Substitutions in a minibinder against a Helicobacter protein

An aspartate flanked in sequence by an arginine and a lysine sits on a helix of our target, a large polyvalent protein-associated domain-containing protein from Helicobacter. The site around it takes in charged helices and neighboring strands. All structures and outcomes here are computed, so each verdict reflects a predicted interface and not a measured affinity.

The target sequence is: METITITTQGTQNIRDLRSEAHRAIDSILNQKITNKNDGRVAQLSANGRDKILSGEALKKSINNDFSKEEHFKASKHIKELYENSILQKSHQDTKSKDIKQTHRYLADTKINNKEAQVLLTIREVIEHGNRIYSLELQEIRPMPNAKPTPS

The starting minibinder, of 65 residues, is: QRRSRRGRLSEDEEDDEEYDRRYRERARRGPVIVRDEQGTLHYLDEDDLPSMSPYVREEYRRLRQ

Predicted structure:
């Protein structure tokens, strides 16, 4: 199953939406998540959770024409989105001694009949000879050149 | 007392600002890699600690000093 379908129902305030997403994401914090397409193992920290659940991240989704309900519901699927995402680009980070590489992944999804892409970033972090891959959700955006689904 | 230079904020916008302030405060230092008793690596900040063992919490504190 390559495309995640995300639907929302009803209206909730931001506090309740954020709290629900917080609980859902907390169940997977610091667990290994394996990309099904290339086998790369990553993990999500509380810092990564807080970034996607922030008001700044929500504002980005709103600017991309996704509702608060859509943003927070999609964030609850970050594990599945990473698992099914596809590596697009890697680059070396030459400005930080602790971050060696950054990998950009795209996951195709359908949110309330809108074709969308989720941009995920994996940062390779090396400290004292130990390596981890830190997962972050960067953006939820409309699928390029997608046509609106007929009602 | 902090004075906002923004216009009037809704209840939702006030919640966003409060959440973001706490997040930025924590994120300034960023997570650190901590090895647990079994040799498993974790990437932790303060919000991760309540679910961690006393050993991991002490290691986290040592690395933060």
């Amino acid at each position: 199953m390559e495309t995640i379908t995300i639907t929302t129902q009803g209206t909730q305030n931001i506090r309740d939406l954020r709290s629900e997403a917080h609980r859902a994401i907390d169940s997977i914090l610091n667990q290994k998540i394996t990309n099904k397409n290339d086998g790369r193992v990553a993990q999500l920290s509380a810092n990564g959770r807080d970034k996607i659940l922030s008001g700044e991240a929500l504002k980005k989704s709103i600017n991309n024409d996704f509702s608060k309900e859509e943003h927070f519901k999609a964030s609850k699927h970050i594990k599945e989105l990473y698992e099914n995402s596809i590596l697009q680009k890697s680059h070396q980070d030459t400005k930080s001694k602790d971050i060696k590489q950054t990998h950009r992944y795209l996951a195709d999804t359908k949110i309330n009949n809108k074709e969308a892409q989720v941009l995920l970033t994996i940062r390779e972090v090396i400290e004292h000879g130990n390596r981890i891959y830190s997962l972050e959700l960067q953006e939820i955006r409309p699928m390029p050149n997608a046509k609106p689904t007929p009602s | 007392q902090r004075r906002s230079r923004r216009g009037r904020l809704s209840e939702d916008e006030e919640d966003d600002e409060e959440y973001d302030r706490r997040y930025r405060e924590r994120a300034r230092r960023g997570p650190v890699i901590v090895r647990d008793e079994q040799g498993t690596l974790h990437y932790l900040d303060e919000d991760d600690l309540p679910s961690m063992s006393p050993y991991v919490r002490e290691e986290y504190r040592r690395l933060r000093q």

In the starting model, the binder's first helix lays Tyr19 and Tyr23 against that aspartate, the target's Asp50. The binder's two strands cover target Val125, Asn130 and Ile132, while its second helix and the following loop reach target Asn30. Each round alters the best design so far, and every substitution is in the binder.

Round 1. Ile33→Ala is disfavored by the calculation. In the first strand, isoleucine rests against target Val125, Glu127, Asn130 and Ile132, with a backbone hydrogen bond to Glu127. The variant cannot be placed reliably, perhaps because a methyl group is too small to cover this patch.

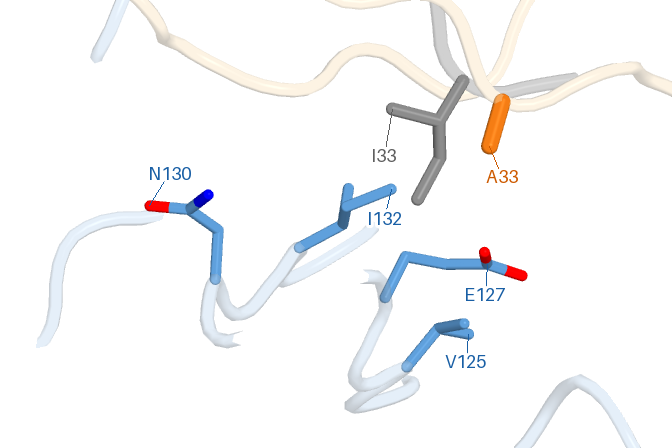
Ile33→Ala beside target Val125, Glu127, Asn130 and Ile132, with the old side chain gray, the new one orange and target residues blue. Each close-up shows one of several predicted models, with close polar atoms joined by dashes; some don't hold up in repeat predictions, and the text doesn't count them.

Round 2. Asp15→Ser + Tyr19→Arg + Arg35→Tyr is strongly disfavored. The original residues supply, respectively, a salt bridge to target Arg15, broad packing around target Asp50 and a hydrogen bond to target Asn130. No dependable model of the new complex emerges, and the blame cannot be divided among the substitutions.

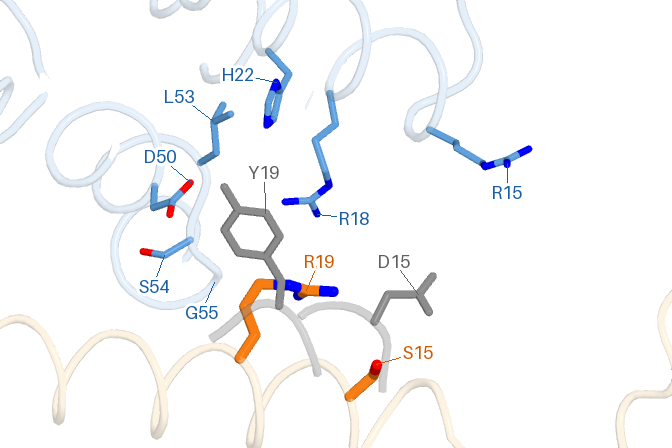
Tyr19→Arg and Asp15→Ser, with target Arg15, Arg18, Asp50 and Leu53.

Round 3. The calculation disfavors Ile33→Pro + Tyr43→Ile + Asp45→Tyr. Ile33 and Tyr43 lie on target Val125 and Ile132, and the loop residue Asp45 hydrogen-bonds to the backbone of target Asn47. Proline may disrupt the first strand, but the variant's placement is uncertain and no substitution is tested alone.

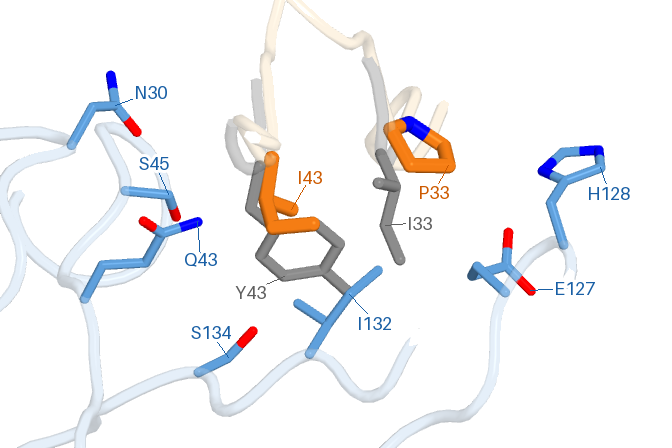
Tyr43→Ile and Ile33→Pro, with target Glu127, Ile132 and Ser134.

Round 4. Thr40→Gln makes no real difference and is not kept. Threonine, in the second strand, has no consistent partner, and glutamine only grazes target Lys32. Elsewhere, binder Asp20 loses its packing with target Ser54, and binder Arg24 its salt bridge to target Glu56.

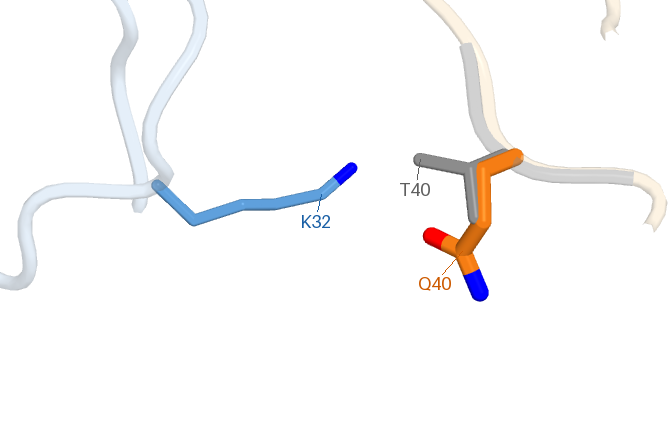
Thr40→Gln beside target Lys32.

Round 5. Asp15→Tyr comes out about level, so the starting design stands. This first-helix position trades a salt bridge with target Arg15 for packing across Ile14, Arg15 and Arg18, and the two effects may cancel. Binder Tyr19 also reaches target His22, while binder Asp16 leaves target Gly55.

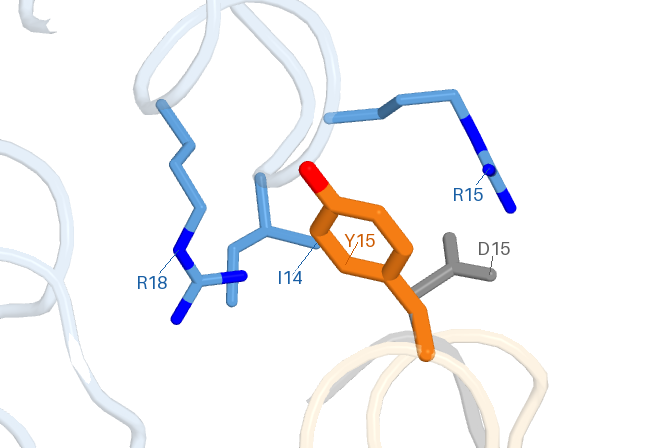
Asp15→Tyr among target Ile14, Arg15 and Arg18.

Round 6. Tyr43→Arg is favored by the calculation and gives a new best design so far. The second-strand tyrosine touches target Val125, Ile132 and Ser134, whereas arginine keeps Val125 and forms a salt bridge to target Asp98. Binder Leu41 and His42 also gain hydrogen bonds to target Gln43, the former through the backbone. These gains plausibly outweigh the loss of salt bridges to target Arg15 and Glu56.

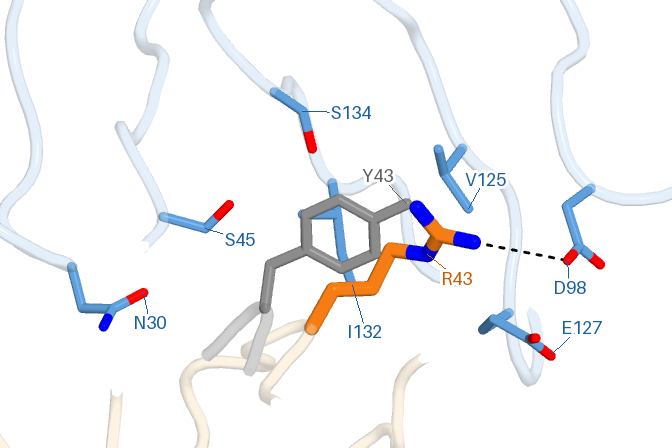
Tyr43→Arg, with target Asp98, Val125, Glu127, Ile132 and Ser134.

Round 7. Thr40→Gln, now with Arg43 in the binder, is disfavored. Both side chains lean on target Lys32, and binder Tyr19 even gains a hydrogen bond to target His22. The contacts do not explain the result.

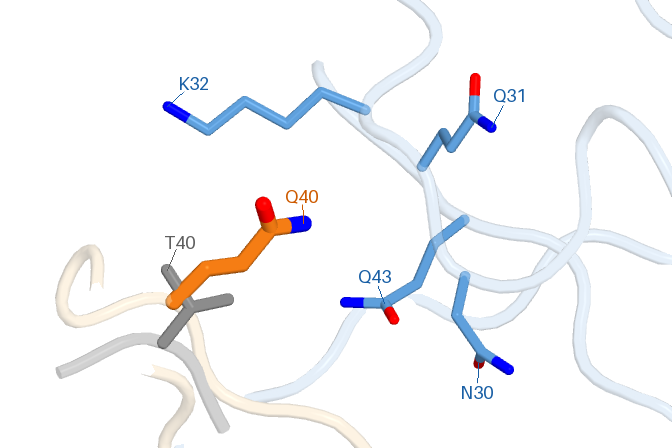
Thr40→Gln near target Lys32 and Gln43.

Round 8. Asp45→Pro is heavily disfavored by the calculation. The loop aspartate only brushes target Ala46 and Asn47 at this stage, yet the variant finds no convincing position on the target. Proline may restrict a backbone shape needed between the binder's second strand and second helix.

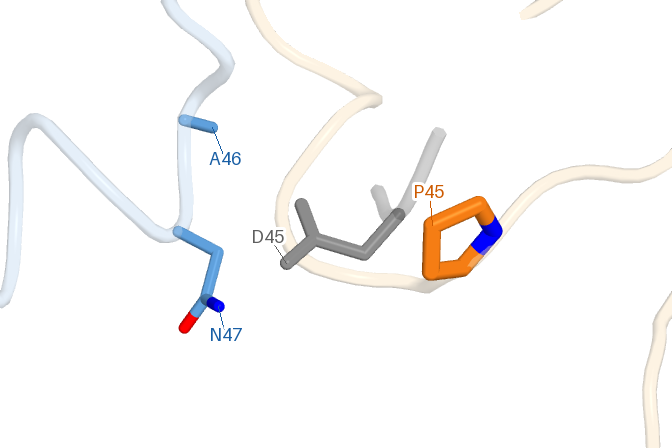
Asp45→Pro beside target Ala46 and Asn47.

Round 9. With Tyr19→Ile, the design is disfavored. Tyrosine spans target Arg18, His22, Asp50, Leu53 and Ser54 and hydrogen-bonds to Asp50. Isoleucine reaches only Asp50 and Ser54, and other contacts fall away along the binder's first helix, suggesting that the ring helps seat it.

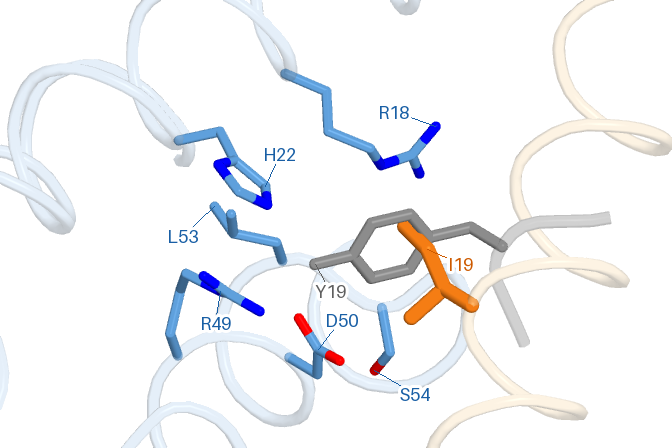
Tyr19→Ile, with target Arg18, His22, Asp50, Leu53 and Ser54.

Round 10. The calculation strongly disfavors Met52→Asp. This loop methionine rests against target Asn30, and without it the complex is not modelled with confidence. A short, charged side chain probably cannot replace its flexible nonpolar surface.

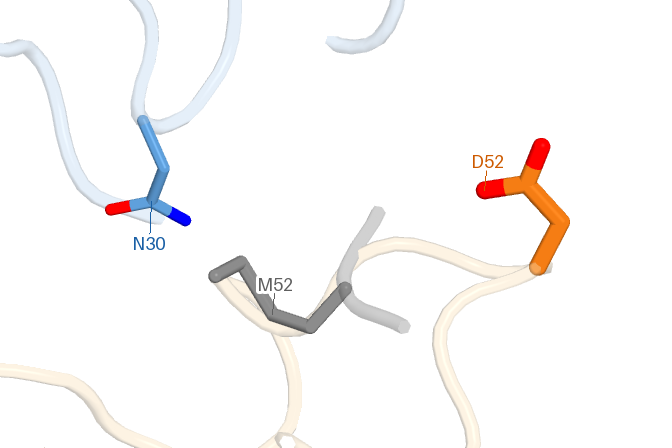
Met52→Asp beside target Asn30, with the variant laid onto the earlier design's pose.

Round 11. Asp15→Tyr, tried on the design carrying Arg43, is favored and carried forward. Here the aspartate touches target Arg15 and pairs with Arg18, while the ring lies across Ile14 and both arginines. Binder Tyr19 gains a hydrogen bond to target His22 but loses packing on Asp50. The new ring has the same partners as in round 5, so its value seems to depend on the surrounding interface.

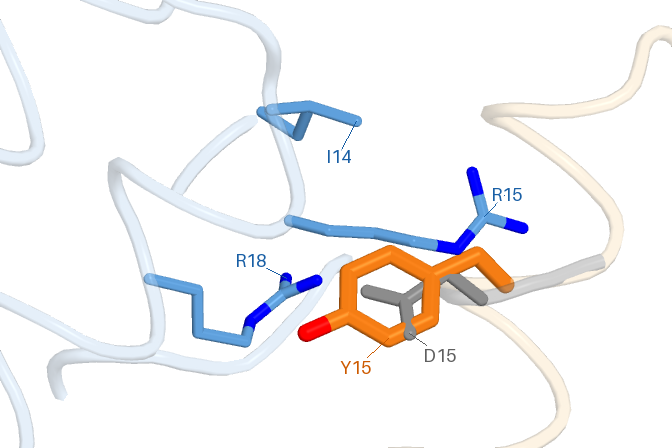
Asp15→Tyr, with target Ile14, Arg15 and Arg18.

Round 12. The calculation favors Tyr23→Trp, which joins the best design so far. Tryptophan preserves the first helix's packing on target Asp50 and Lys51, extends it to Ser54 and hydrogen-bonds to Asn47. A broader ring with an NH donor appears to suit this polar surface. Binder Arg43 also gains a salt bridge to target Glu127.

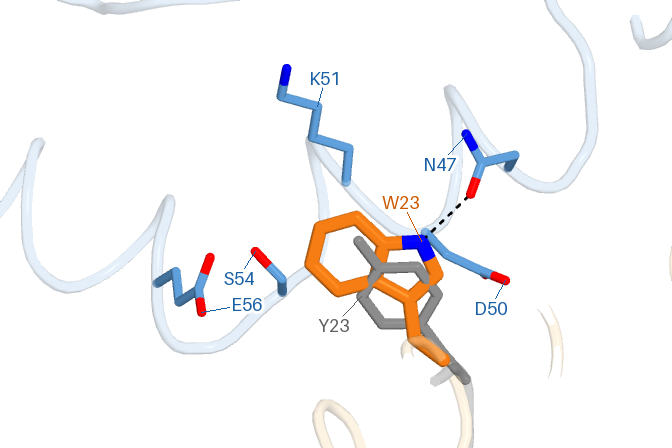
Tyr23→Trp, with target Asn47, Asp50, Lys51 and Ser54.

Round 13. Met52→Ser is disfavored by a wide margin. Serine makes no lasting contact where methionine meets target Asn30, and binder Asp12 loses its salt bridge to target Lys68. Since serine is neutral, this round and round 10 together point to the loss of methionine's length and packing, beyond any effect of charge.

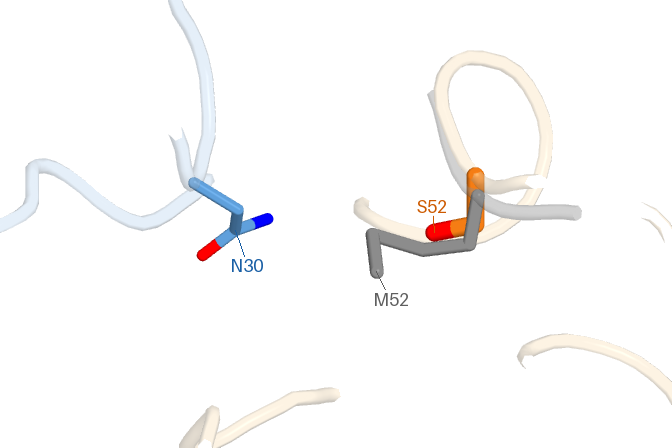
Met52→Ser beside target Asn30.

Round 14. Tyr15→Asp + Asp16→Asn + Thr40→Phe is favored, and all three are kept. The restored Asp15 gives up ring packing for salt bridges to target Arg15 and Arg18. Asn16 replaces a salt bridge to target Arg18 with a hydrogen bond and adds packing on Ile14, while Phe40 extends from target Lys32 to Gln43. The gain belongs to the set, and does not show that undoing round 11 helps by itself.

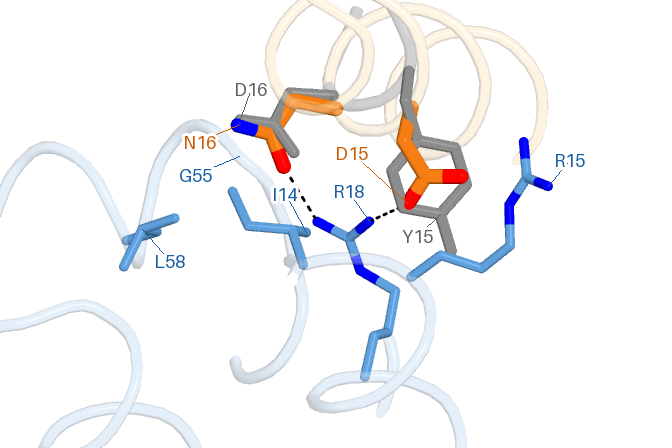
Asp16→Asn and Tyr15→Asp, with target Ile14, Arg15, Arg18 and Gly55.

Round 15. Asp20→Lys is disfavored by the calculation. Although the first-helix aspartate sits near the like charge of target Glu56, it touches Ser54 and hydrogen-bonds to the backbone of Gly55 and Glu56. Lysine forfeits these contacts and pairs with Glu56, while binder Arg24 loses that same partner. The new salt bridge therefore seems merely to replace an old one.

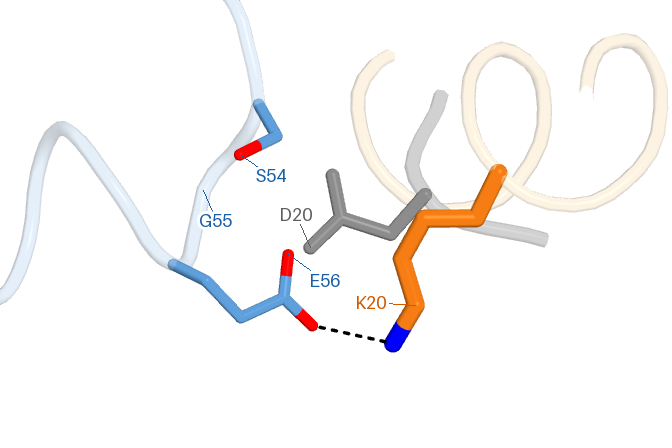
Asp20→Lys, with target Ser54, Gly55 and Glu56.

Round 16. Phe40→Met leaves the prediction essentially unchanged, and phenylalanine stays. Both side chains cover target Lys32 and Gln43, so an aromatic ring seems unnecessary here. Binder Asp15 loses its salt bridge to target Arg15 at no evident cost.

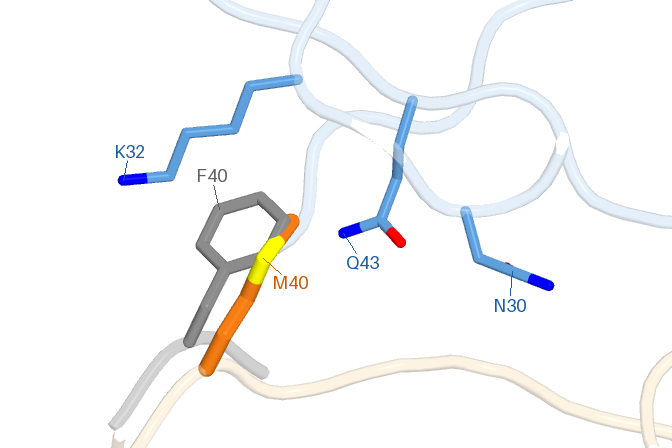
Phe40→Met, with target Asn30, Lys32 and Gln43.

Round 17. The calculation disfavors Tyr19→Met. Methionine still touches target Arg18, Asp50 and Leu53, but loses His22 and Ser54 and lacks tyrosine's hydrogen bonds to His22 and Asp50. As with isoleucine, nonpolar bulk alone appears insufficient.

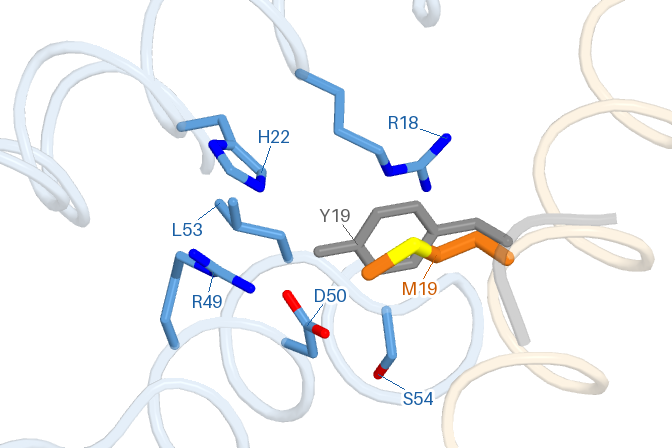
Tyr19→Met, with target Arg18, His22, Asp50, Leu53 and Ser54.

Round 18. Tyr19→Leu + Asp20→Tyr + His42→Val is strongly disfavored. The set removes side chains that hydrogen-bond to target His22 and Asp50, to the backbone of Gly55 and Glu56, and to Gln43. The variant has no trustworthy placement. Earlier rounds cast suspicion on binder positions 19 and 20, but the effects cannot be separated.

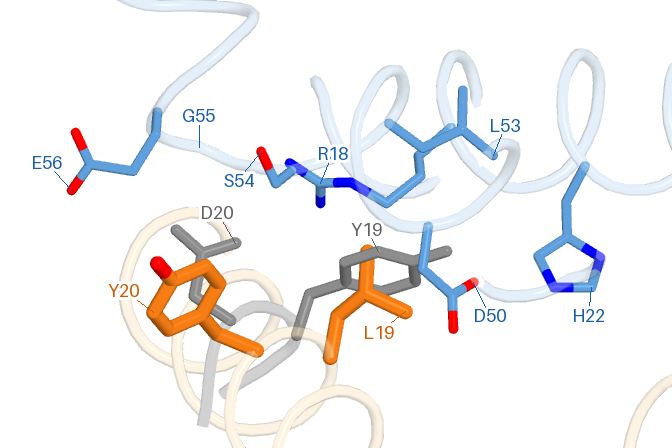
Tyr19→Leu and Asp20→Tyr, with target His22, Asp50, Ser54, Gly55 and Glu56.

The best design overall comes from round 14 and differs from the start by Asp16→Asn + Tyr23→Trp + Thr40→Phe + Tyr43→Arg. The calculation strongly favors it over the starting design, and its interface is predicted with confidence.

Its sequence is: QRRSRRGRLSEDEEDNEEYDRRWRERARRGPVIVRDEQGFLHRLDEDDLPSMSPYVREEYRRLRQ

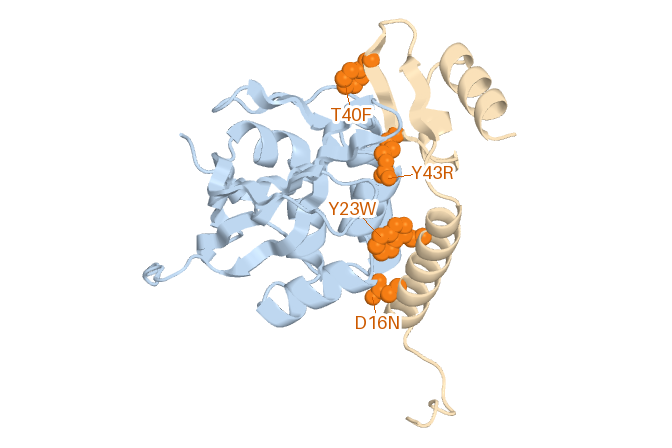
The final complex, with the target pale blue, the binder pale orange and side chains that differ from the start shown as orange spheres.

Against this target, the predictions favor a binder helix with aromatic side chains that also form hydrogen bonds: Tyr19 between target His22 and Asp50, and Trp23 reaching target Asn47. Beside them, binder Asp20 suits the backbone of target Gly55 and Glu56 despite the nearby negative charge. On the binder's strands, the predictions favor Ile33 against target Ile132 and Arg43 within reach of a target carboxylate, and in the later loop they favor the long Met52 against target Asn30.

Binder positions 15 and 40 are more tolerant, accepting aspartate or tyrosine and phenylalanine or methionine respectively, though results there depend on context. The changes to avoid, as predicted, are aliphatic replacements for Tyr19, lysine at position 20, shortening Ile33 or Met52, and proline at position 45.